# Fitting an antibody to a protein adenylyltransferase

A phenylalanine on a helix, with an aspartate right beside it, is the landmark of this site on the target, a protein adenylyltransferase. The binder is an antibody Fv, made of heavy chain (HC) and light chain (LC) variable domains. Every structure and binding outcome here comes from computation, not from experiment.

Target sequence: MPPKNLTKNSILKLLNAHRTDFKQYSVKKLGLFGSYLNGKPKKNSDIDLFVELEKPTFDNYMELKFLLEGIFSRKIDLVTEGALKPALKYIKKEAAYAEVA

Starting design: VH: QVQLVQSGAEVKKPGASVKVSCKAFGYTPDDYAIHWVRQAPGQGLEWVGWIFPKRGKTKYAQKFQGRVTMTRDTSISTAYMELSRLRSDDTAVYYCARYVFEDGRVIARVWGQGTMVTVSS VL: DIQMTQSPSSVSASVGDRVTIACRASQDIAFQVNWYQQRPGKAPQLLIYAKDDLHSGVPSRFSGSGSGTDFTLTINSLQPEDFATYYCQQNKTGPPTFGGGTKLEIK

Co-folded model of the target and the binder:
């Protein structure tokens, strides 16, 4: 069920609870960044997630995005490793990673 | 090389429906989306929605929710956009565009030629 | 929805000129802006994605820059084929909204 008061910890808990659901989309890493990681989210802020996919297909990316939007009832900014600009490569190292199956 | 060919121009009365087709020719990888974008005369581009033909999933702009339906027939590599309860301000050129996943990014590589839909009494 | 505001709405310039087109997002979109060129009577064509990556086959006289909420498209040494309308588009979240367009006209 969609949580009313999303925090860093509640987001990570929900991601961990669904870790086996992500495996079908080849998720290798899934991590939180942005305002929810840094403690400055506005009401209904987009959830910023970084993902590494073992098989980065359009189907795997978009199906994962739809699943995540369903879990959180929020817009998801889902960023892949290939999409990182050099100035944003710190995200890969600084994200708070969920458990994966 | 993919090409997108759209159906011909349509003239409709207010309250009617229109269905525009978008057929892909050439090599077509299965892993893509079709977006629909419209442009009223002398105006800018407005996103209508998208469909992922492989699984038939759709998302529509809220403005069109309840009036637009996007479908596909994968056997003939064709996507469709149907807009109902037409109004005069739906007069526009309707484009389809094929988005692909390239270098970790979703980009529009190919556009159809556009379909003029005119709504007048 | 994220609003994209382009300026100017039109600009007159000569072949060989340098032109800069601005685009502002209503919220932080980091680098997630695309630029399109639309010649009269034609469909839009992708020029730039991810703020500054040139699409295949796009001449190097086109460049993009910016971050956060403020982005620019620059055309160095205008050519006759560059007289067109240019659109920015955000693709961070929600509907992938477009700016209002900038018409580039020959002087």

Numbering is sequential along each chain, with no antibody scheme. Binder residues are marked HC or LC, and unmarked residues belong to the target. Each mutant is made from the best design so far and compared with it.

## 1. LC Gln32Met + LC Asp52Asn

Are these changes, in CDR-L1 and CDR-L2, predicted to leave the target bound more firmly than the starting design does?

Result: No, less firmly. The changes trade a polar amide for a hydrophobic side chain and remove a negative charge. Neither design can be placed reliably on the target, so contacts cannot explain the drop or assign it to either change.

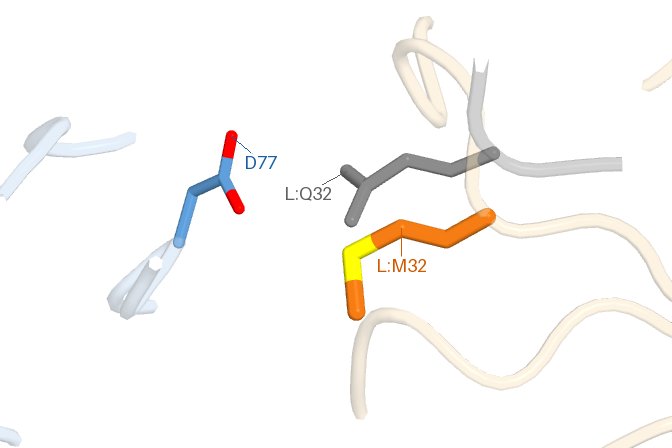
LC Gln32Met near target Asp77, with the old side chain gray, the new one orange and the target blue. The close-ups each come from a single predicted structure, whose polar contacts are dashed; the text follows the consensus of the predictions, so the two can differ.

## 2. LC Gln32Leu

Is the LC Gln32Leu mutant expected to bind the target worse?

Result: Yes, worse. There is still no dependable model of the complex. Leucine, like methionine, lacks glutamine's hydrogen-bonding amide, so this position may prefer a polar group. The starting design stays.

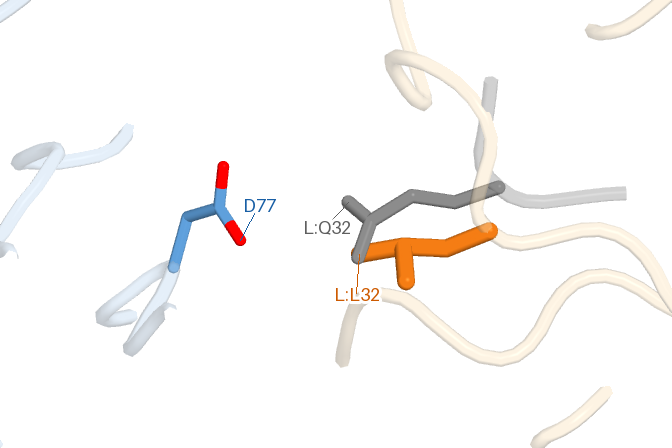
LC Gln32Leu beside target Asp77.

## 3. LC Gly94Asp

Does LC Gly94Asp, in CDR-L3, weaken predicted binding?

Result: No, it strengthens it, and this mutant becomes the best design so far. The antibody now takes a credible position on the target, with the backbone of LC Asp94 hydrogen-bonded to Lys75. A backbone bond does not directly explain why the side chain helps. Replacing flexible glycine may steady the loop.

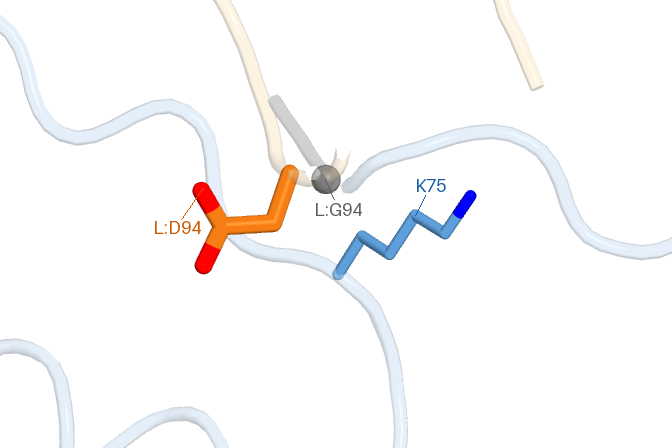
LC Gly94Asp with target Lys75.

## 4. LC Lys92Asn

Does LC Lys92Asn hold the target more firmly in the model than the best design so far does?

Result: No, far less firmly. LC Lys92, in CDR-L3, forms salt bridges with Asp46, Asp48 and Asp77 and lies against Asp77. With asparagine, the complex is no longer modelled with confidence. A short, neutral side chain probably cannot reach this acidic cluster or offset its charge.

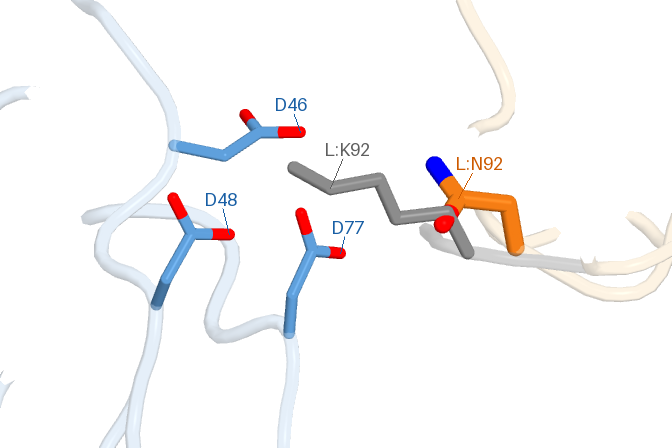
LC Lys92Asn with target Asp46, Asp48 and Asp77.

## 5. HC Phe101Leu

Is the HC Phe101Leu mutant predicted to bind worse?

Result: No, about equally. In CDR-H3, HC Phe101 rests against Pro56, Thr57, Phe58 and Tyr61, and leucine keeps all but Pro56. Elsewhere, LC Asp1 loses its salt bridge to Lys75, and LC Lys92 its packing against Asp77. A smaller hydrophobic side chain seems adequate here, but the change is not kept.

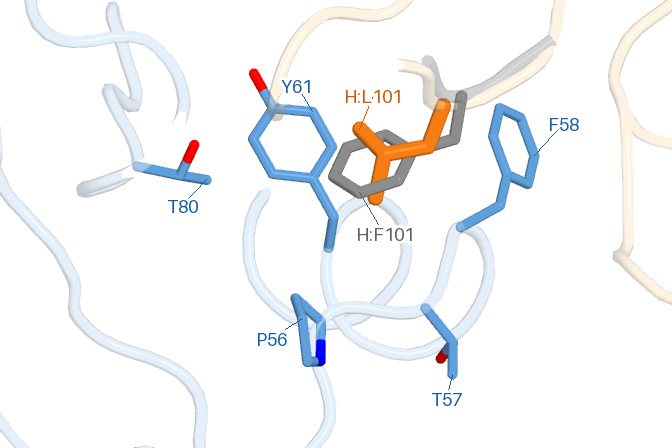
HC Phe101Leu with target Pro56, Thr57, Phe58 and Tyr61.

## 6. LC Asp53Thr

Does LC Asp53Thr weaken binding in the model?

Result: No, binding looks unaffected. The salt bridge from this CDR-L2 position to Lys85 becomes a hydrogen bond. A neutral polar partner appears to serve that lysine about as well as a charged one. The design keeps its aspartate.

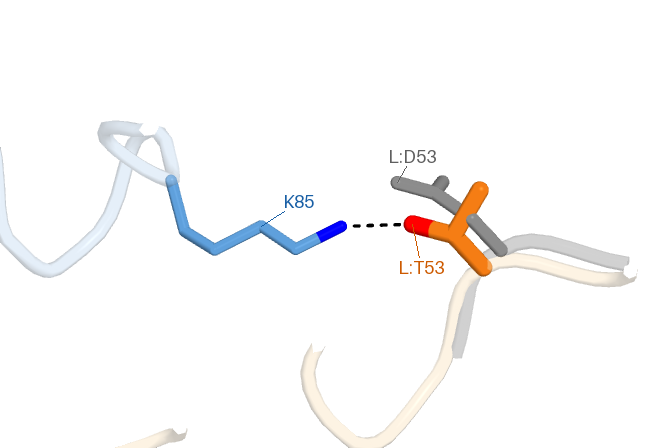
LC Asp53Thr beside target Lys85.

## 7. HC Val106Ile

Is HC Val106Ile expected to give a firmer hold than the best design so far has?

Result: No, about as firm. This CDR-H3 valine sits against the rings of Phe58 and Tyr61. Isoleucine, one carbon larger, also reaches Met62, while the salt bridge from LC Asp1 to Lys75 disappears. The extra reach brings no net gain, so valine stays.

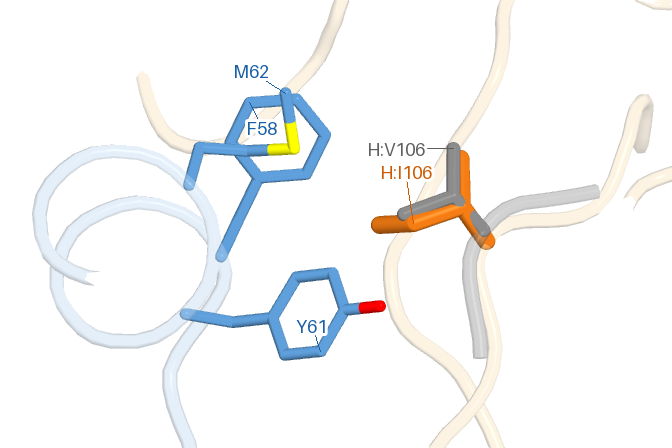
HC Val106Ile with target Phe58, Tyr61 and Met62.

## 8. HC Val100Met + LC Lys92Arg

Is this double mutant predicted to bind the target worse?

Result: Yes, worse. Beforehand, HC Val100 in CDR-H3 only grazes Phe58, and LC Lys92 pairs with Asp46, Asp48 and Asp77. The mutant's placement is too uncertain to read contacts from. Arginine keeps the positive charge, so the trouble may be its broader tip, methionine's extra length, or both.

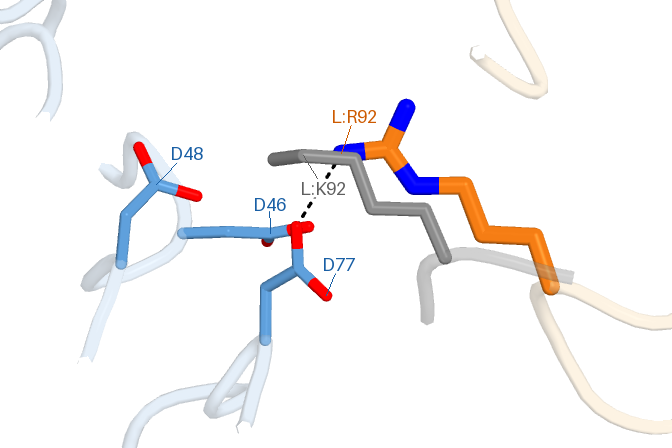
LC Lys92Arg with target Asp46, Asp48 and Asp77.

## 9. HC Val100Trp

Does HC Val100Trp weaken computed binding?

Result: Yes, it does. Valine's light touch on Phe58 might look like a gap to fill, yet tryptophan leaves no reliable bound arrangement. Both mutants with a larger residue here fare worse, which suggests that bulk may disturb the shape of CDR-H3.

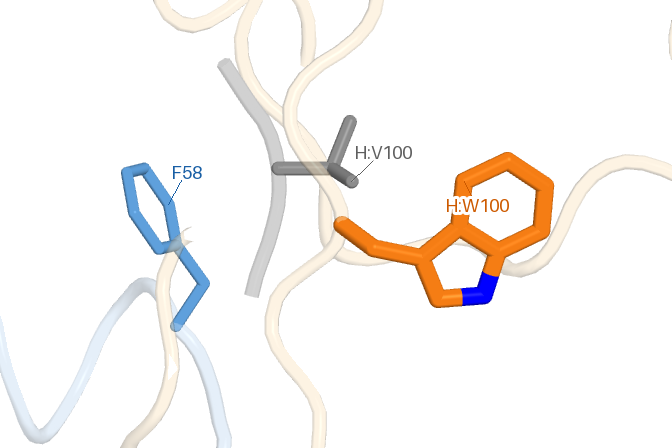
HC Val100Trp near target Phe58.

## 10. HC Phe52Tyr + HC Val106Leu

Are these changes predicted to leave the target bound more firmly than the best design so far does?

Result: Yes, more firmly, and both are carried forward. In CDR-H2, HC Tyr52 keeps the old ring's contacts with Phe58 and Phe66 and adds a hydrogen bond to Asp59. HC Leu106 covers Phe58 and Tyr61, as valine does. The new hydroxyl, a good donor for a carboxylate, is a plausible cause, but this mutant cannot separate the two changes.

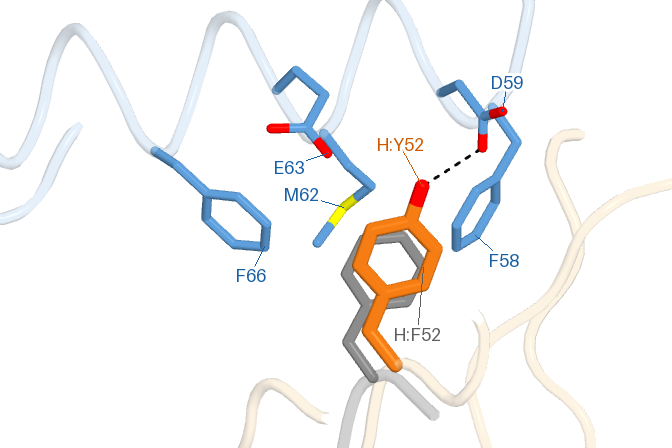
HC Phe52Tyr with target Phe58, Asp59, Met62 and Phe66.

## 11. HC Lys57Arg

Is the HC Lys57Arg mutant expected to bind worse?

Result: No, better, and it becomes the best design so far. Lysine at this CDR-H2 position lies against Phe66. Arginine keeps that contact and adds packing and a salt bridge with Glu63, probably helped by its long reach and flat, charged tip.

Its neighbours shift too. HC Tyr52 leaves Phe66 to press against Asp59 and Met62, and HC Arg55 takes over from HC Lys54 in the salt bridge to Asp59. Some of the gain may come from this resettling of the loop.

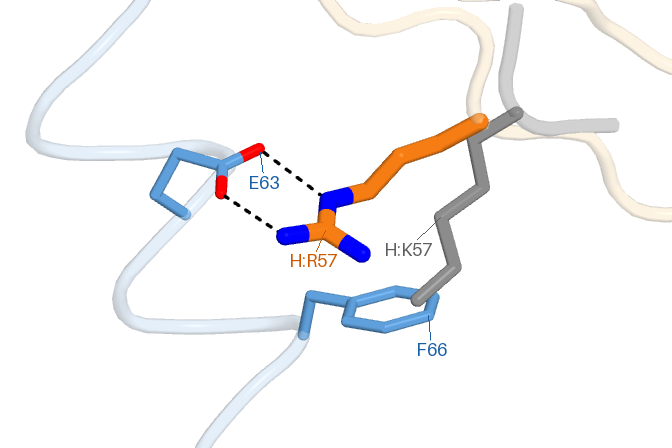
HC Lys57Arg with target Glu63 and Phe66.

## 12. HC Leu106Pro

Does HC Leu106Pro weaken predicted binding?

Result: No, it looks unchanged. Proline still touches Phe58 and Tyr61. HC Lys54 regains its salt bridge to Asp59, while LC Asp94 comes close to Glu69, another negative charge. The aromatic patch seems to accept several aliphatic shapes at this position. Leucine stays.

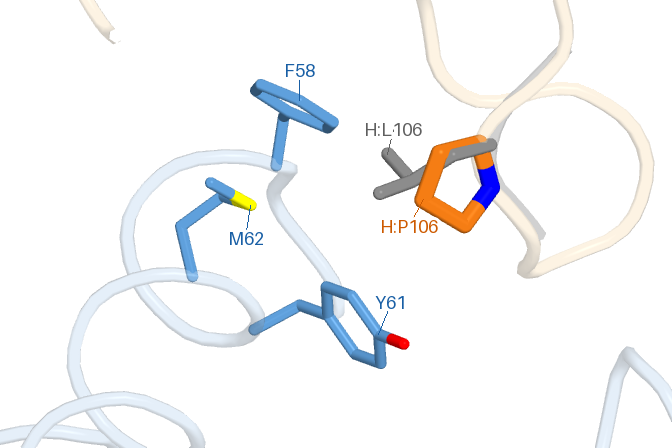
HC Leu106Pro with target Phe58, Tyr61 and Met62.

## 13. HC Asp31His

Does HC Asp31His give a firmer modelled hold than the best design so far has?

Result: No, a less firm one. HC Asp31, in CDR-H1, touches Phe58 but sits near the like charge of Asp59. Histidine keeps the Phe58 contact, and both packs against and hydrogen-bonds to Asp59, so its own contacts do not explain the loss.

The cost may lie in CDR-H2. HC Tyr52 gives up packing against Asp59 and Met62 for contact with Phe66 and a hydrogen bond to Glu63, and the Asp59 salt bridge passes from HC Arg55 to HC Lys54.

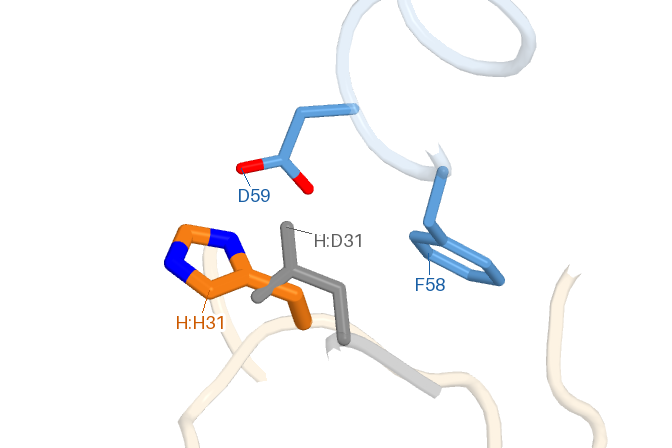
HC Asp31His beside target Phe58 and Asp59.

## 14. HC Tyr52Phe

Is the HC Tyr52Phe mutant predicted to bind the target worse?

Result: Yes, far worse. This reversal removes only a hydroxyl. The ring still meets Phe58 and Asp59, but the hydrogen bond to Asp59 and the Met62 contact are gone. At Asp77, LC Lys92 gains a salt bridge and LC Thr93 loses its packing. Tested alone, the hydroxyl matters greatly in this design, probably by tying the ring to Asp59.

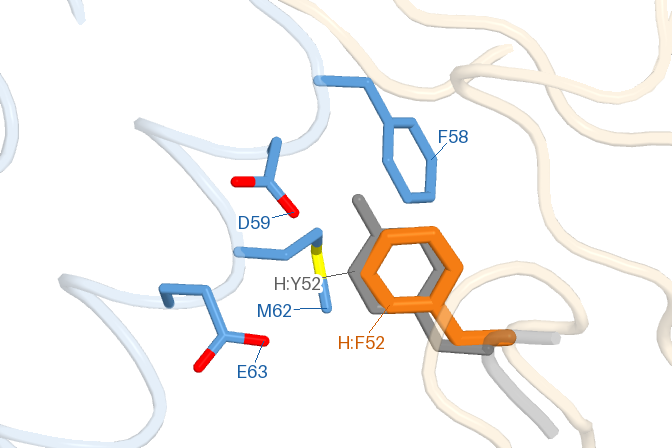
HC Tyr52Phe with target Phe58, Asp59, Met62 and Glu63.

## 15. HC Phe101Leu

Does HC Phe101Leu weaken computed binding when made in the current design?

Result: No, binding looks much the same. Leucine holds on to Phe58 and Tyr61 but lets go of Pro56 and Thr57, and LC Asp94 moves near the negative Glu69. Together with mutant 5, this suggests that covering the target's aromatic rings is enough here. Phenylalanine stays.

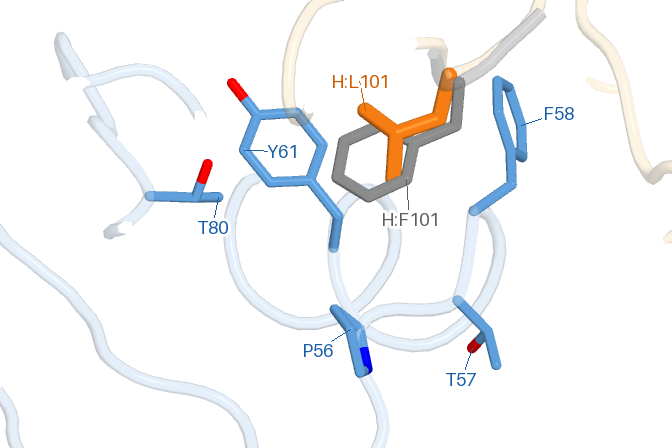
HC Phe101Leu near target Pro56, Thr57, Phe58 and Tyr61.

## 16. HC Asp31Tyr

Is HC Asp31Tyr expected to leave the target bound more firmly than the best design so far does?

Result: No, much less firmly. Tyrosine lies against Asp59 and loses the contact with Phe58. As with histidine, HC Tyr52 shifts its packing from Asp59 and Met62 to Phe66, and HC Lys54 replaces HC Arg55 in the Asp59 salt bridge. The shared pattern suggests that a ring here unsettles CDR-H2, costing more than the relief of charge repulsion gains.

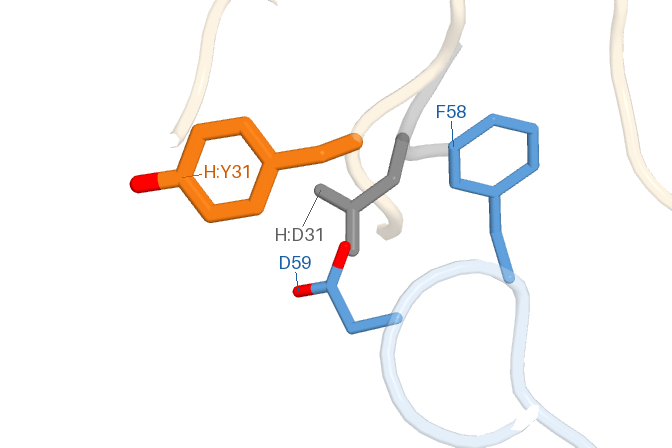
HC Asp31Tyr with target Phe58 and Asp59.

## 17. HC Tyr52Leu

Does the HC Tyr52Leu mutant bind worse in the model?

Result: Yes, far worse. Leucine reaches Phe58 and Met62 but neither packs against nor hydrogen-bonds to Asp59. Salt bridges from HC Lys59 to Glu69 and from LC Asp1 to Lys75 also go. HC Arg105 gains a hydrogen bond to the Gly82 backbone and HC Asp31 is no longer close to Asp59, but these do not compensate. Both replacements for HC Tyr52 lack its hydroxyl, pointing again to the Asp59 hydrogen bond.

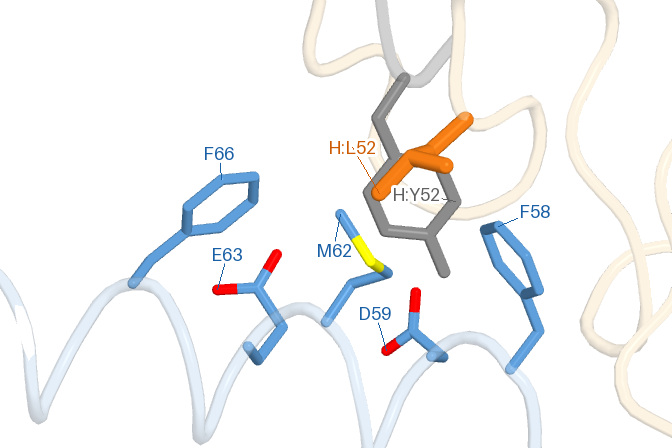
HC Tyr52Leu with target Phe58, Asp59 and Met62.

## 18. HC Gly104Tyr + LC Thr93Ser

Do these changes, in CDR-H3 and CDR-L3, weaken predicted binding?

Result: Yes, they do. HC Tyr104 keeps glycine's backbone hydrogen bond to Thr80 and adds packing against Pro56, Gly82 and Ala83. LC Thr93 fits against Asp46, Lys75 and Asp77, whereas serine, a methyl group smaller, only brushes Asp46 and Lys75.

LC Lys92 gains a salt bridge to Asp77, but packing is lost between HC Tyr52 and Met62, HC Lys54 and Asp59, and HC Arg57 and Glu63. These losses may outweigh the gains, and either change could be responsible.

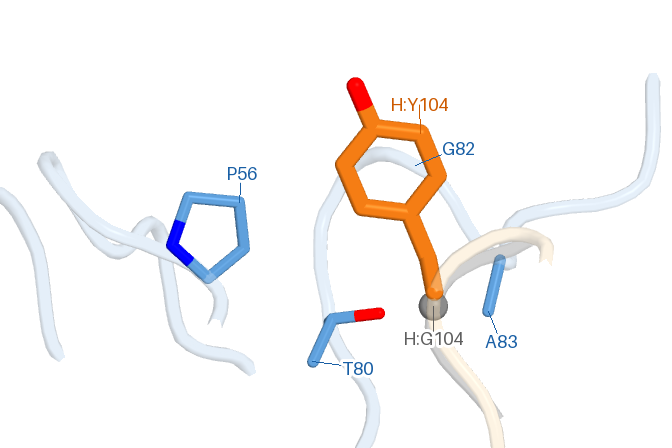
HC Gly104Tyr with target Pro56, Thr80, Gly82 and Ala83.

## The final design

The overall best is mutant 11, which carries HC Phe52Tyr + HC Lys57Arg + HC Val106Leu + LC Gly94Asp. It is predicted to bind far better than the starting design, though confidence in its modelled interface is only moderate.

Final sequence: VH: QVQLVQSGAEVKKPGASVKVSCKAFGYTPDDYAIHWVRQAPGQGLEWVGWIYPKRGRTKYAQKFQGRVTMTRDTSISTAYMELSRLRSDDTAVYYCARYVFEDGRLIARVWGQGTMVTVSS VL: DIQMTQSPSSVSASVGDRVTIACRASQDIAFQVNWYQQRPGKAPQLLIYAKDDLHSGVPSRFSGSGSGTDFTLTINSLQPEDFATYYCQQNKTDPPTFGGGTKLEIK

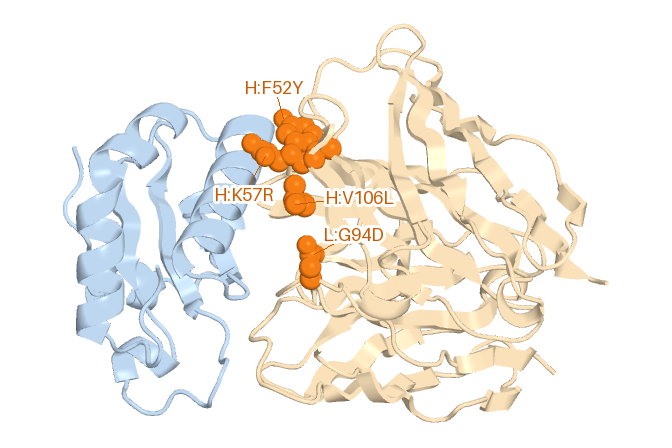
The whole final complex, with the target pale blue, the binder pale orange and side chains that differ from the start as orange spheres.

## What this target wants from a binder

Along the target helix that bears Phe58, the predictions favor side chains that combine packing with polar bonds. The clearest case is tyrosine at HC 52, with its ring against Phe58 and Met62 and a hydrogen bond to Asp59. Arginine is preferred to lysine at HC 57, where it spans Glu63 and Phe66. Over Phe58 and Tyr61, exact shape matters less: phenylalanine or leucine serves at HC 101, and valine, isoleucine, leucine and proline all appear workable at HC 106.

On the light chain, the predictions favor lysine at LC 92, facing the cluster of Asp46, Asp48 and Asp77, and aspartate over glycine at LC 94. They also favor keeping LC Gln32, which hydrogen-bonds to Asp77 in the final model. Either aspartate or threonine at LC 53 can partner Lys85.

They argue against removing the hydroxyl at HC 52, placing a short, neutral residue at LC 92, or adding a bulky ring at HC 31 or HC 100. A change that gains contacts locally can still lower predicted binding, so check what happens in the neighbouring loops as well.